# Shaping a minibinder for a cyanobacterial PIN domain

The target was a PIN domain-containing protein from Cyanophyceae, possibly just one domain of the full protein. Its binding site was a mostly helical, hydrophobic surface with several positively charged side chains.

Target sequence: MLDTHTFIWYSEGLPNLPNPIRIAIEDADQAYVSIVSLWEIAIKVSLGKLALQADYTTLESGLLSARLTLLPISFDDTVGVISLPSHHRDPFDRILVAQAINLNCPLVSRDSILDAYPVQRSWV

Starting minibinder, 85 residues: QLREVLRLFRRVRSSGSPEDAAIFEEAARDYARETGSQAALLNVTMLLAMVDDLENDGSPEDDPGEDAADFDRIERHAEELIANQ

Modelled complex:
């Protein structure tokens, strides 16, 4: 599962994403992006905290073209968020961690703070 | 109802009380179990994720304006969902 920044870097072809990570995403049988990441992007763009190269309305079609799977949120993800230990203030990251744990899949993220959670973080 | 969940969230935001947070969490969990809406489920889960920061020390961090802006955005989205119900 890609975190929000990894998704942006992957979809926009940005150099922030190391080539080994890009190849691993491209070669994966399934690579996921959460609907939470799309919501985070919408909120942050609307507040001027995040700038995209592309129009926000193209993100879903770009996701499908890149063969990424969009994950909905579930009741189990809600329960998972309540159970997480308190390590930092980013509510979007907390939900992404809960989803990755519930799916038993790695979370592709540069942010080493997430190593404090019981999630498998994947980065070079 | 999402309106009651939002009211309880605002109470946690005002008081920072663990007792208020527990009441909010129970109401949010019950609403999440009953809702059939992805938008509603997403919103209530975000409110739950934010409440943890409200409990941790009862004090704002060094950048309280950023946290307040995040809470305001999420609350505005909840109000929009209520208005469309």
């Amino acid at each position: 599962m890609l975190d929000t920044h990894t998704f942006i870097w992957y979809s926009e072809g940005l150099p922030n994403l190391p080539n080994p990570i890009r190849i691993a995403i491209e070669d994966a049988d399934q690579a996921y992006v959460s609907i939470v990441s799309l919501w985070e992007i919408a909120i942050k763009v609307s507040l001027g905290k995040l700038a995209l190269q592309a129009d926000y309305t193209t993100l879903e079609s770009g996701l499908l073209s890149a063969r990424l799977t969009l994950l909905p949120i579930s009741f189990d993800d809600t329960v998972g968020v309540i159970s997480l230990p308190s390590h930092h203030r980013d509510p979007f990251d907390r939900i992404l961690v809960a989803q990755a744990i519930n799916l038993n899949c790695p979370l592709v993220s540069r942010d080493s703070i997430l190593d404090a959670y019981p999630v498998q973080r994947s980065w070079v | 109802q999402l309106r009651e969940v939002l009211r309880l969230f605002r109470r946690v935001r005002s008081s920072g009380s663990p007792e208020d947070a527990a009441i909010f969490e129970e109401a949010a969990r019950d609403y999440a179990r009953e809702t059939g809406s992805q938008a509603a489920l997403l919103n209530v889960t975000m409110l739950l994720a934010m409440v943890d920061d409200l409990e941790n020390d009862g004090s704002p961090e060094d950048d309280p304006g950023e946290d307040a802006a995040d809470f305001d955005r999420i609350e505005r989205h909840a109000e929009e969902l209520i208005a469309n119900q």

The target's Trp39, Ile73, Phe75, Val81, Ile82, Pro91, Phe92 and Ile95 supplied much of the nonpolar surface, with Lys49, Arg89 and Arg94 adding charge. The binder met them mainly with helix 3, supported by helices 2 and 4.

All structures and binding outcomes here were computed, not measured. Each round's swaps were made in the best binder so far, called the reference.

## Round 1: Arg33→Met

Arg33, on binder helix 2, rested against the target's Phe75. Swapping it for methionine was predicted to weaken binding greatly.

The variant had no reliable bound structure. Arginine can lay its charged end against an aromatic ring, an interaction methionine may have failed to replace.

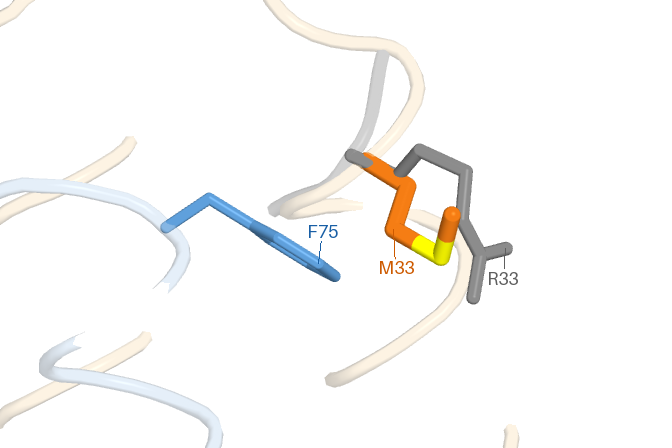
Arg33→Met overlaid on the earlier design's pose near target Phe75, with the old side chain gray, the new one orange and the target blue. Here and below, any dashes link polar atoms that lie close in one sampled model; the text counts only contacts that most of the models share.

## Round 2: Met46→Tyr and Asp52→His

On helix 3, Met46 touched the target's Trp39, Phe92 and Ile95, while Asp52 formed a salt bridge with its Arg94. With both swaps installed, the binder was modelled as roughly equivalent, so the reference stayed.

Tyr46 kept the aromatic neighbors and traded Ile95 for the target's Pro91. His52 still touched Arg94, without the salt bridge. That charge pair may have been dispensable, though the swaps could have offset each other.

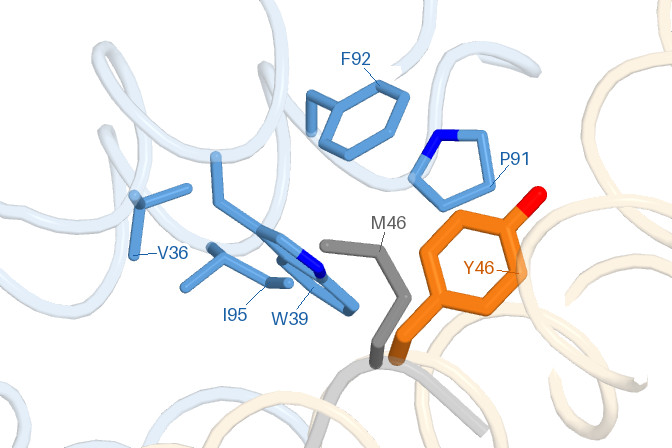
Met46→Tyr among target Trp39, Pro91, Phe92 and Ile95.

## Round 3: Leu41→Ile, Ala49→Val and Ala69→Arg

On helix 3, Leu41 met the target's Ile73 and Ser74, and Ala49 its Pro91 and Ile95. Ala69, on helix 4, only grazed target Lys49. Carrying all three swaps, the binder was predicted to bind worse than the reference.

It could not be placed with confidence. Isoleucine and valine branch close to the backbone and may have crowded helix 3, but no single swap could be blamed.

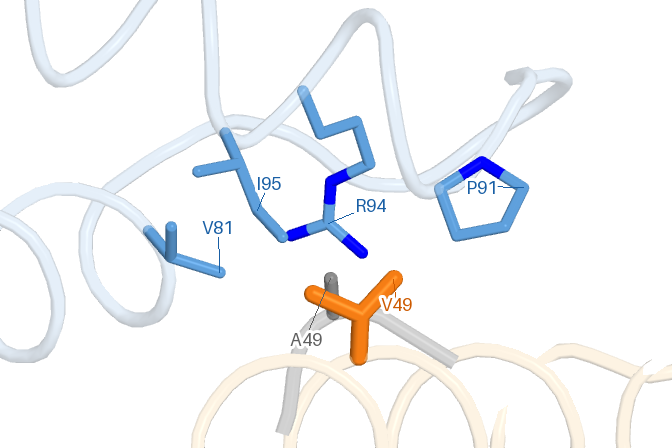
Ala49→Val near target Val81, Pro91, Arg94 and Ile95.

## Round 4: Leu48→Phe

Leu48, on helix 3, leaned on the target's Ile82. Phenylalanine there gave a far weaker predicted hit than the reference.

No dependable pose emerged. Both residues are hydrophobic, so the ring's size or shape was the likelier problem.

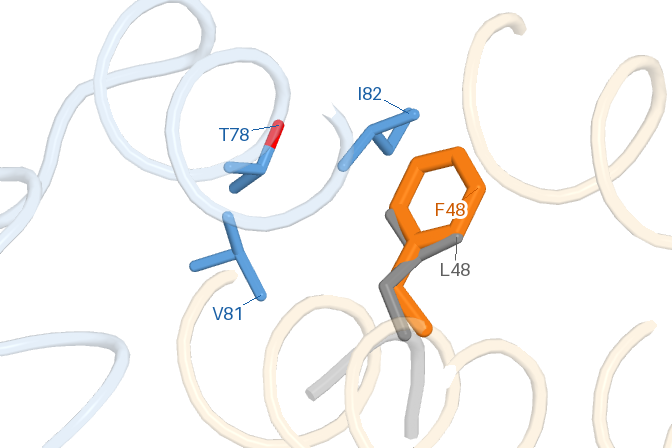
Leu48→Phe beside target Thr78, Val81 and Ile82.

## Round 5: Leu42→Tyr

Leu42, also on helix 3, nestled among the target's Val36, Trp39 and Ile73. The computed outcome of swapping in tyrosine was a large loss of binding.

The complex became uncertain. A longer, hydroxyl-tipped ring probably fitted this nonpolar patch poorly.

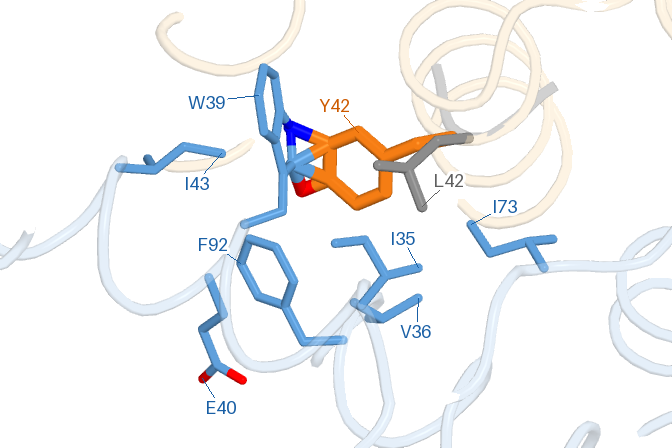
Leu42→Tyr among target Val36, Trp39, Ile43 and Ile73.

## Round 6: Ala49→Arg, Asp53→Gln and His77→Tyr

Ala49 sat against the target's Pro91 and Ile95, and Asp53, a turn further along helix 3, against its Arg89. His77, on helix 4, touched target Trp39 and Ile43. With these swaps in place, predicted binding was far weaker than for the reference.

The new contacts could not be read reliably. Arginine may have been too bulky for alanine's space, or repelled by the target's arginines, but its effect was not isolated.

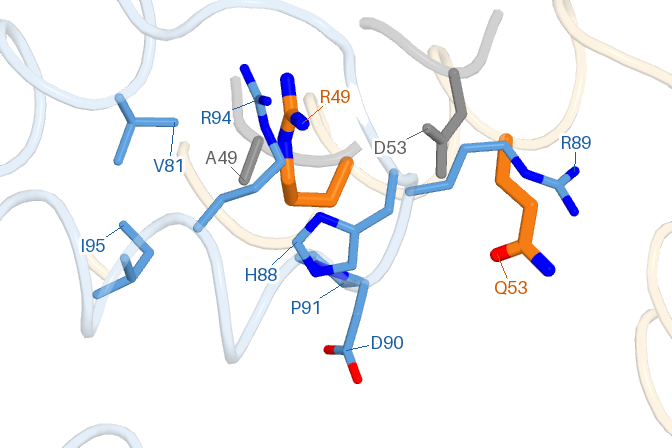
Ala49→Arg and Asp53→Gln near target Arg89, Pro91, Arg94 and Ile95.

## Round 7: Asp52→Ile

The binder's Asp52 was paired with the target's Arg94. Swapping it for isoleucine was expected to improve binding greatly, and this variant became the reference.

Ile52 lost the salt bridge but stayed against Arg94 and reached the target's Val81. Elsewhere, binder Asn56 gained a hydrogen bond to the backbone of target His88. Covering valine and arginine's hydrocarbon stem was apparently worth more than pairing charges.

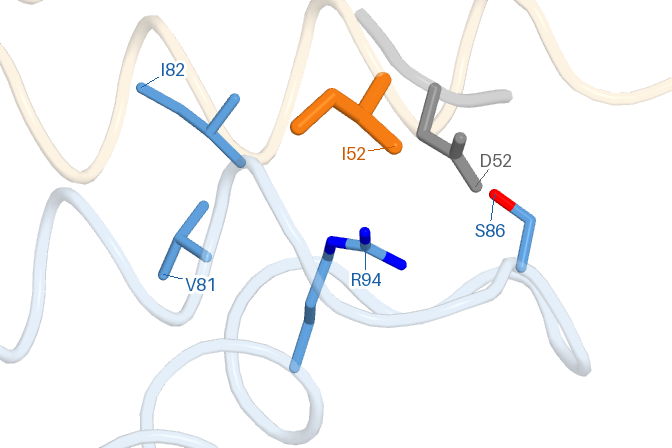
Asp52→Ile among target Val81, Ile82, Ser86 and Arg94.

## Round 8: Leu42→Tyr

In the new reference, Leu42 touched the target's Ile35 and Trp39. With tyrosine installed there, the binder was modelled as far inferior.

Again there was no trustworthy pose, suggesting that Ile52 could not make up for a poor fit at position 42.

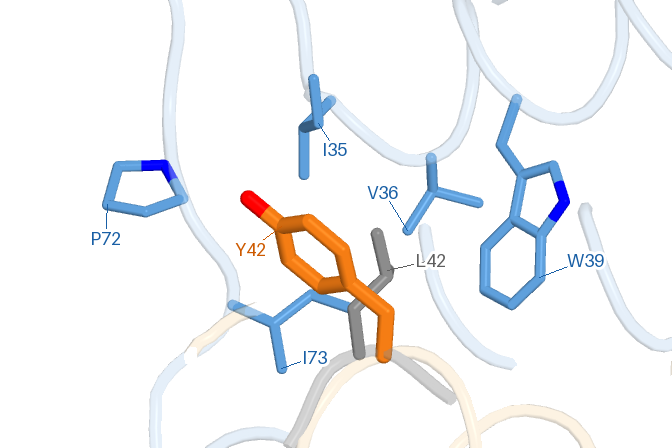
Leu42→Tyr near target Ile35, Val36, Trp39 and Ile73.

## Round 9: Asp53→Trp

Asp53 now lay against the target's Arg89 and Pro91. Carrying tryptophan instead, the binder was predicted to bind much like the reference, and the swap was not kept.

Trp53 retained both neighbors and hydrogen-bonded to Arg89's backbone, while binder Asn56 lost its bond to target His88. Gain and loss may have cancelled.

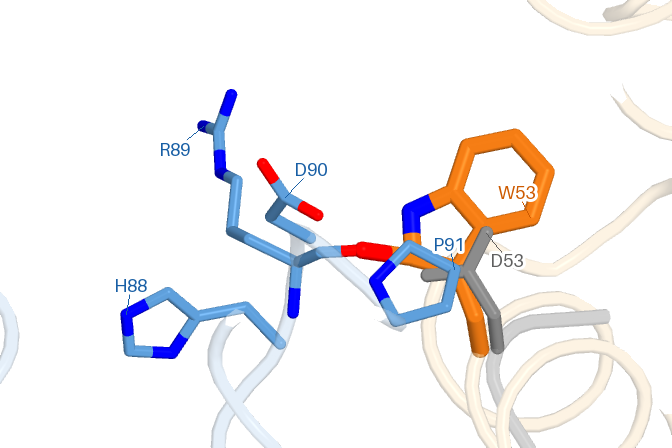
Asp53→Trp beside target His88, Arg89, Asp90 and Pro91.

## Round 10: Asp57→Gly and Arg73→Ala

Asp57, in a binder loop, had no lasting contact with the target, while Arg73, on helix 4, touched target Ile43. The double swap gave a stronger predicted hit and became the reference.

Gly57 likewise found no regular partner, and Ala73 still touched Ile43, so the contacts did not explain the gain. A more relaxed loop or less positive charge near the target could have helped.

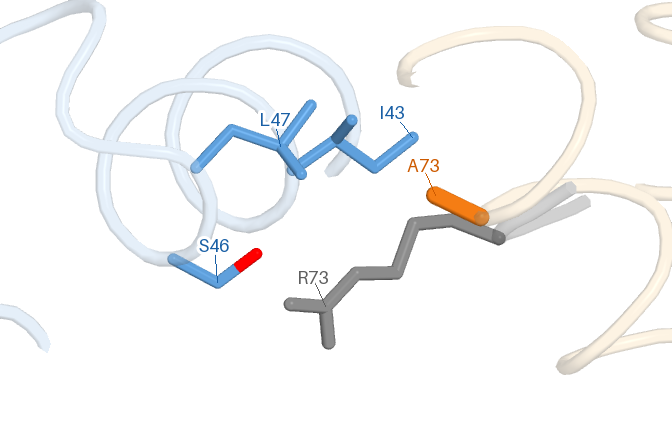
Arg73→Ala near target Ile43, Ser46 and Leu47.

## Round 11: Ile52→Phe

Ile52 spanned the target's Val81 and Arg94. The computed outcome of phenylalanine there was a loss of binding.

Phe52 kept Arg94 but touched target Ile82 in place of Val81. The compact, branched isoleucine seemed to suit this spot better than a flat ring.

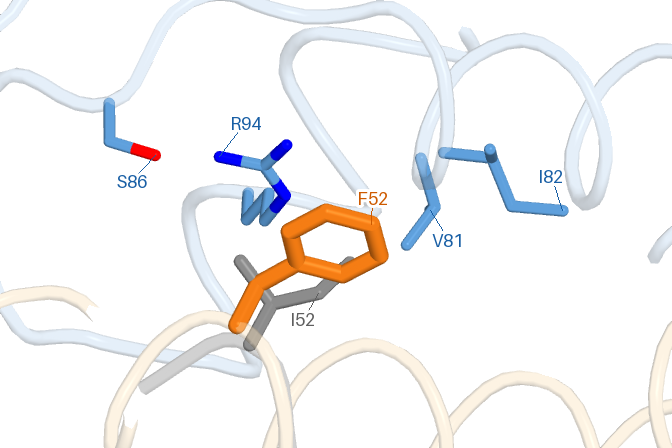
Ile52→Phe among target Val81, Ile82, Ser86 and Arg94.

## Round 12: Thr45→Arg

Thr45, midway along helix 3, touched the target's Ile73 and Ile95 and hydrogen-bonded to its Thr78. With arginine in place, predicted binding was far weaker.

No convincing complex remained. The swap probably cost the hydrogen bond and pushed a long, charged side chain into the interface's nonpolar center.

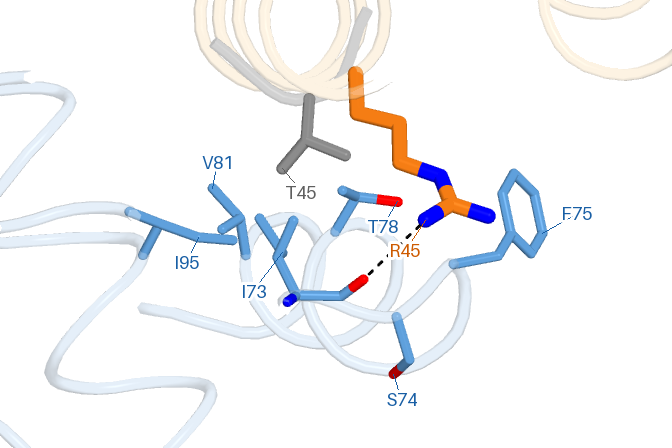
Thr45→Arg among target Ile73, Thr78, Val81 and Ile95.

## Round 13: Asn43→Ile, Glu66→Phe and Asp70→Leu

Asn43, on helix 3, had no consistent target partner. Loop residue Glu66 held the target's Lys49 through a backbone hydrogen bond, and Asp70, on helix 4, through a salt bridge. Together the swaps were expected to improve binding, and all three entered the reference.

The binder's Ile43 now met target Trp39, its Phe66 covered target Pro91 and Phe92, and its Leu70 reached target Leu47 and Phe92. A broader hydrophobic footprint likely outweighed the lost polar bonds, though each swap's share was unknown.

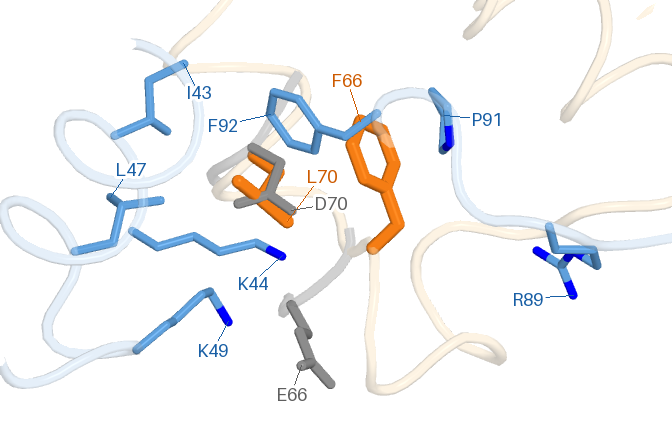
Asp70→Leu and Glu66→Phe near target Leu47, Lys49, Pro91 and Phe92.

## Round 14: Gln38→Met, Ile52→Ala and Phe66→Val

Gln38, on helix 3, hydrogen-bonded to the backbone of target Ile73. Ile52 touched the target's Val81 and Arg94, and Phe66 its Pro91 and Phe92. Carrying these swaps, the binder was predicted to bind worse than the reference.

Met38 touched target Pro72 and Ile73 without the hydrogen bond, Ala52 lost Val81, and Val66 lost Phe92. Any of these losses could have contributed.

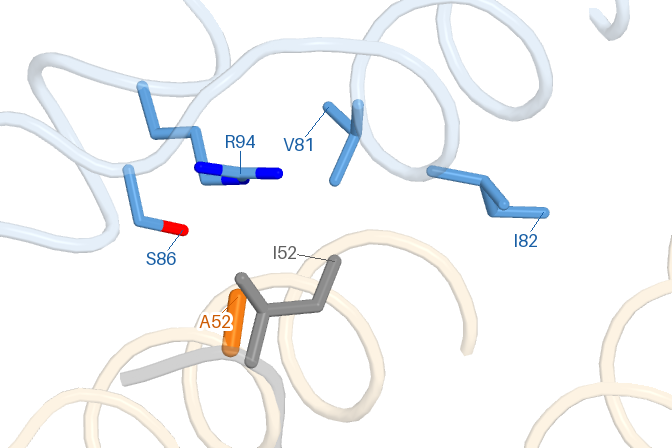
Ile52→Ala beside target Val81, Ile82, Ser86 and Arg94.

## Round 15: Asp53→Tyr

In this reference, Asp53 touched the target's Pro91 and formed a salt bridge with its Arg89. With tyrosine installed, the binder was modelled as superior and became the reference.

Tyr53 kept only Pro91, while binder Asn56 regained contact with target Ser86. Aromatic rings often stack well on proline, which may have helped. Tryptophan had brought no gain in an earlier reference, however, so ring size or the surrounding swaps probably mattered.

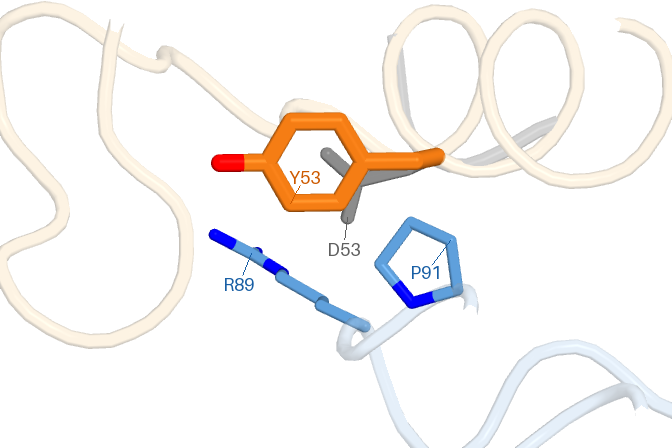
Asp53→Tyr beside target Arg89 and Pro91.

## Round 16: Arg29→Tyr

Arg29, on helix 2, lay across the target's Phe75 and Ile82. Tyrosine there gave a comparable predicted hit, and the reference stayed.

Tyr29 touched the same pair, suggesting that covering them mattered more than charge.

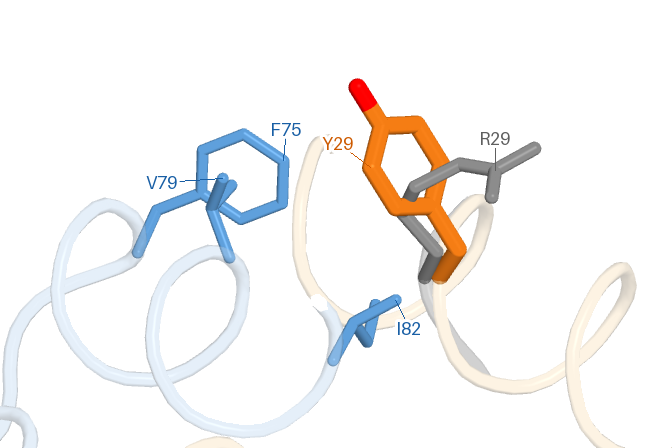
Arg29→Tyr near target Phe75, Val79 and Ile82.

## What this target wants

The best design was the round 15 variant, predicted to bind far better than the start. It carried Asn43→Ile, Asp52→Ile, Asp53→Tyr, Asp57→Gly, Glu66→Phe, Asp70→Leu and Arg73→Ala.

Final sequence: QLREVLRLFRRVRSSGSPEDAAIFEEAARDYARETGSQAALLIVTMLLAMVIYLENGGSPEDDPGFDAALFDAIERHAEELIANQ

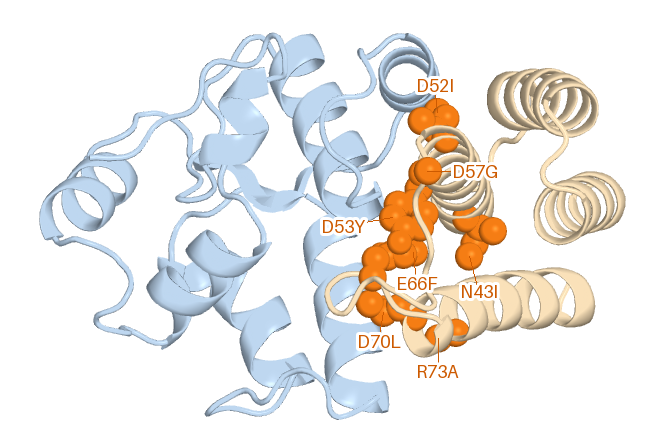
The final complex, with the target pale blue, the binder pale orange and side chains that differ from the start as orange spheres.

The predictions favored a closely fitted, mostly hydrophobic helix 3. That meant leucine at 42 against the target's Val36 and Trp39, threonine at 45 bonded to its Thr78, leucine at 48 on its Ile82, and probably a small residue at 49. The clearest single gains came from isoleucine at 52, against target Val81 and Arg94, and tyrosine at 53, on target Pro91.

Around that core, they favored keeping binder Arg33 on target Phe75, while position 29 accepted arginine or tyrosine. Hydrophobic residues at binder positions 43, 66 and 70 helped as a group, as did Gly57 with Ala73.

They argued against large rings at 42 and 48, phenylalanine in place of isoleucine at 52, and arginine at 45. Despite the site's positive charges, several salt bridges could be traded for nonpolar contact with a predicted gain, provided the new side chains fitted.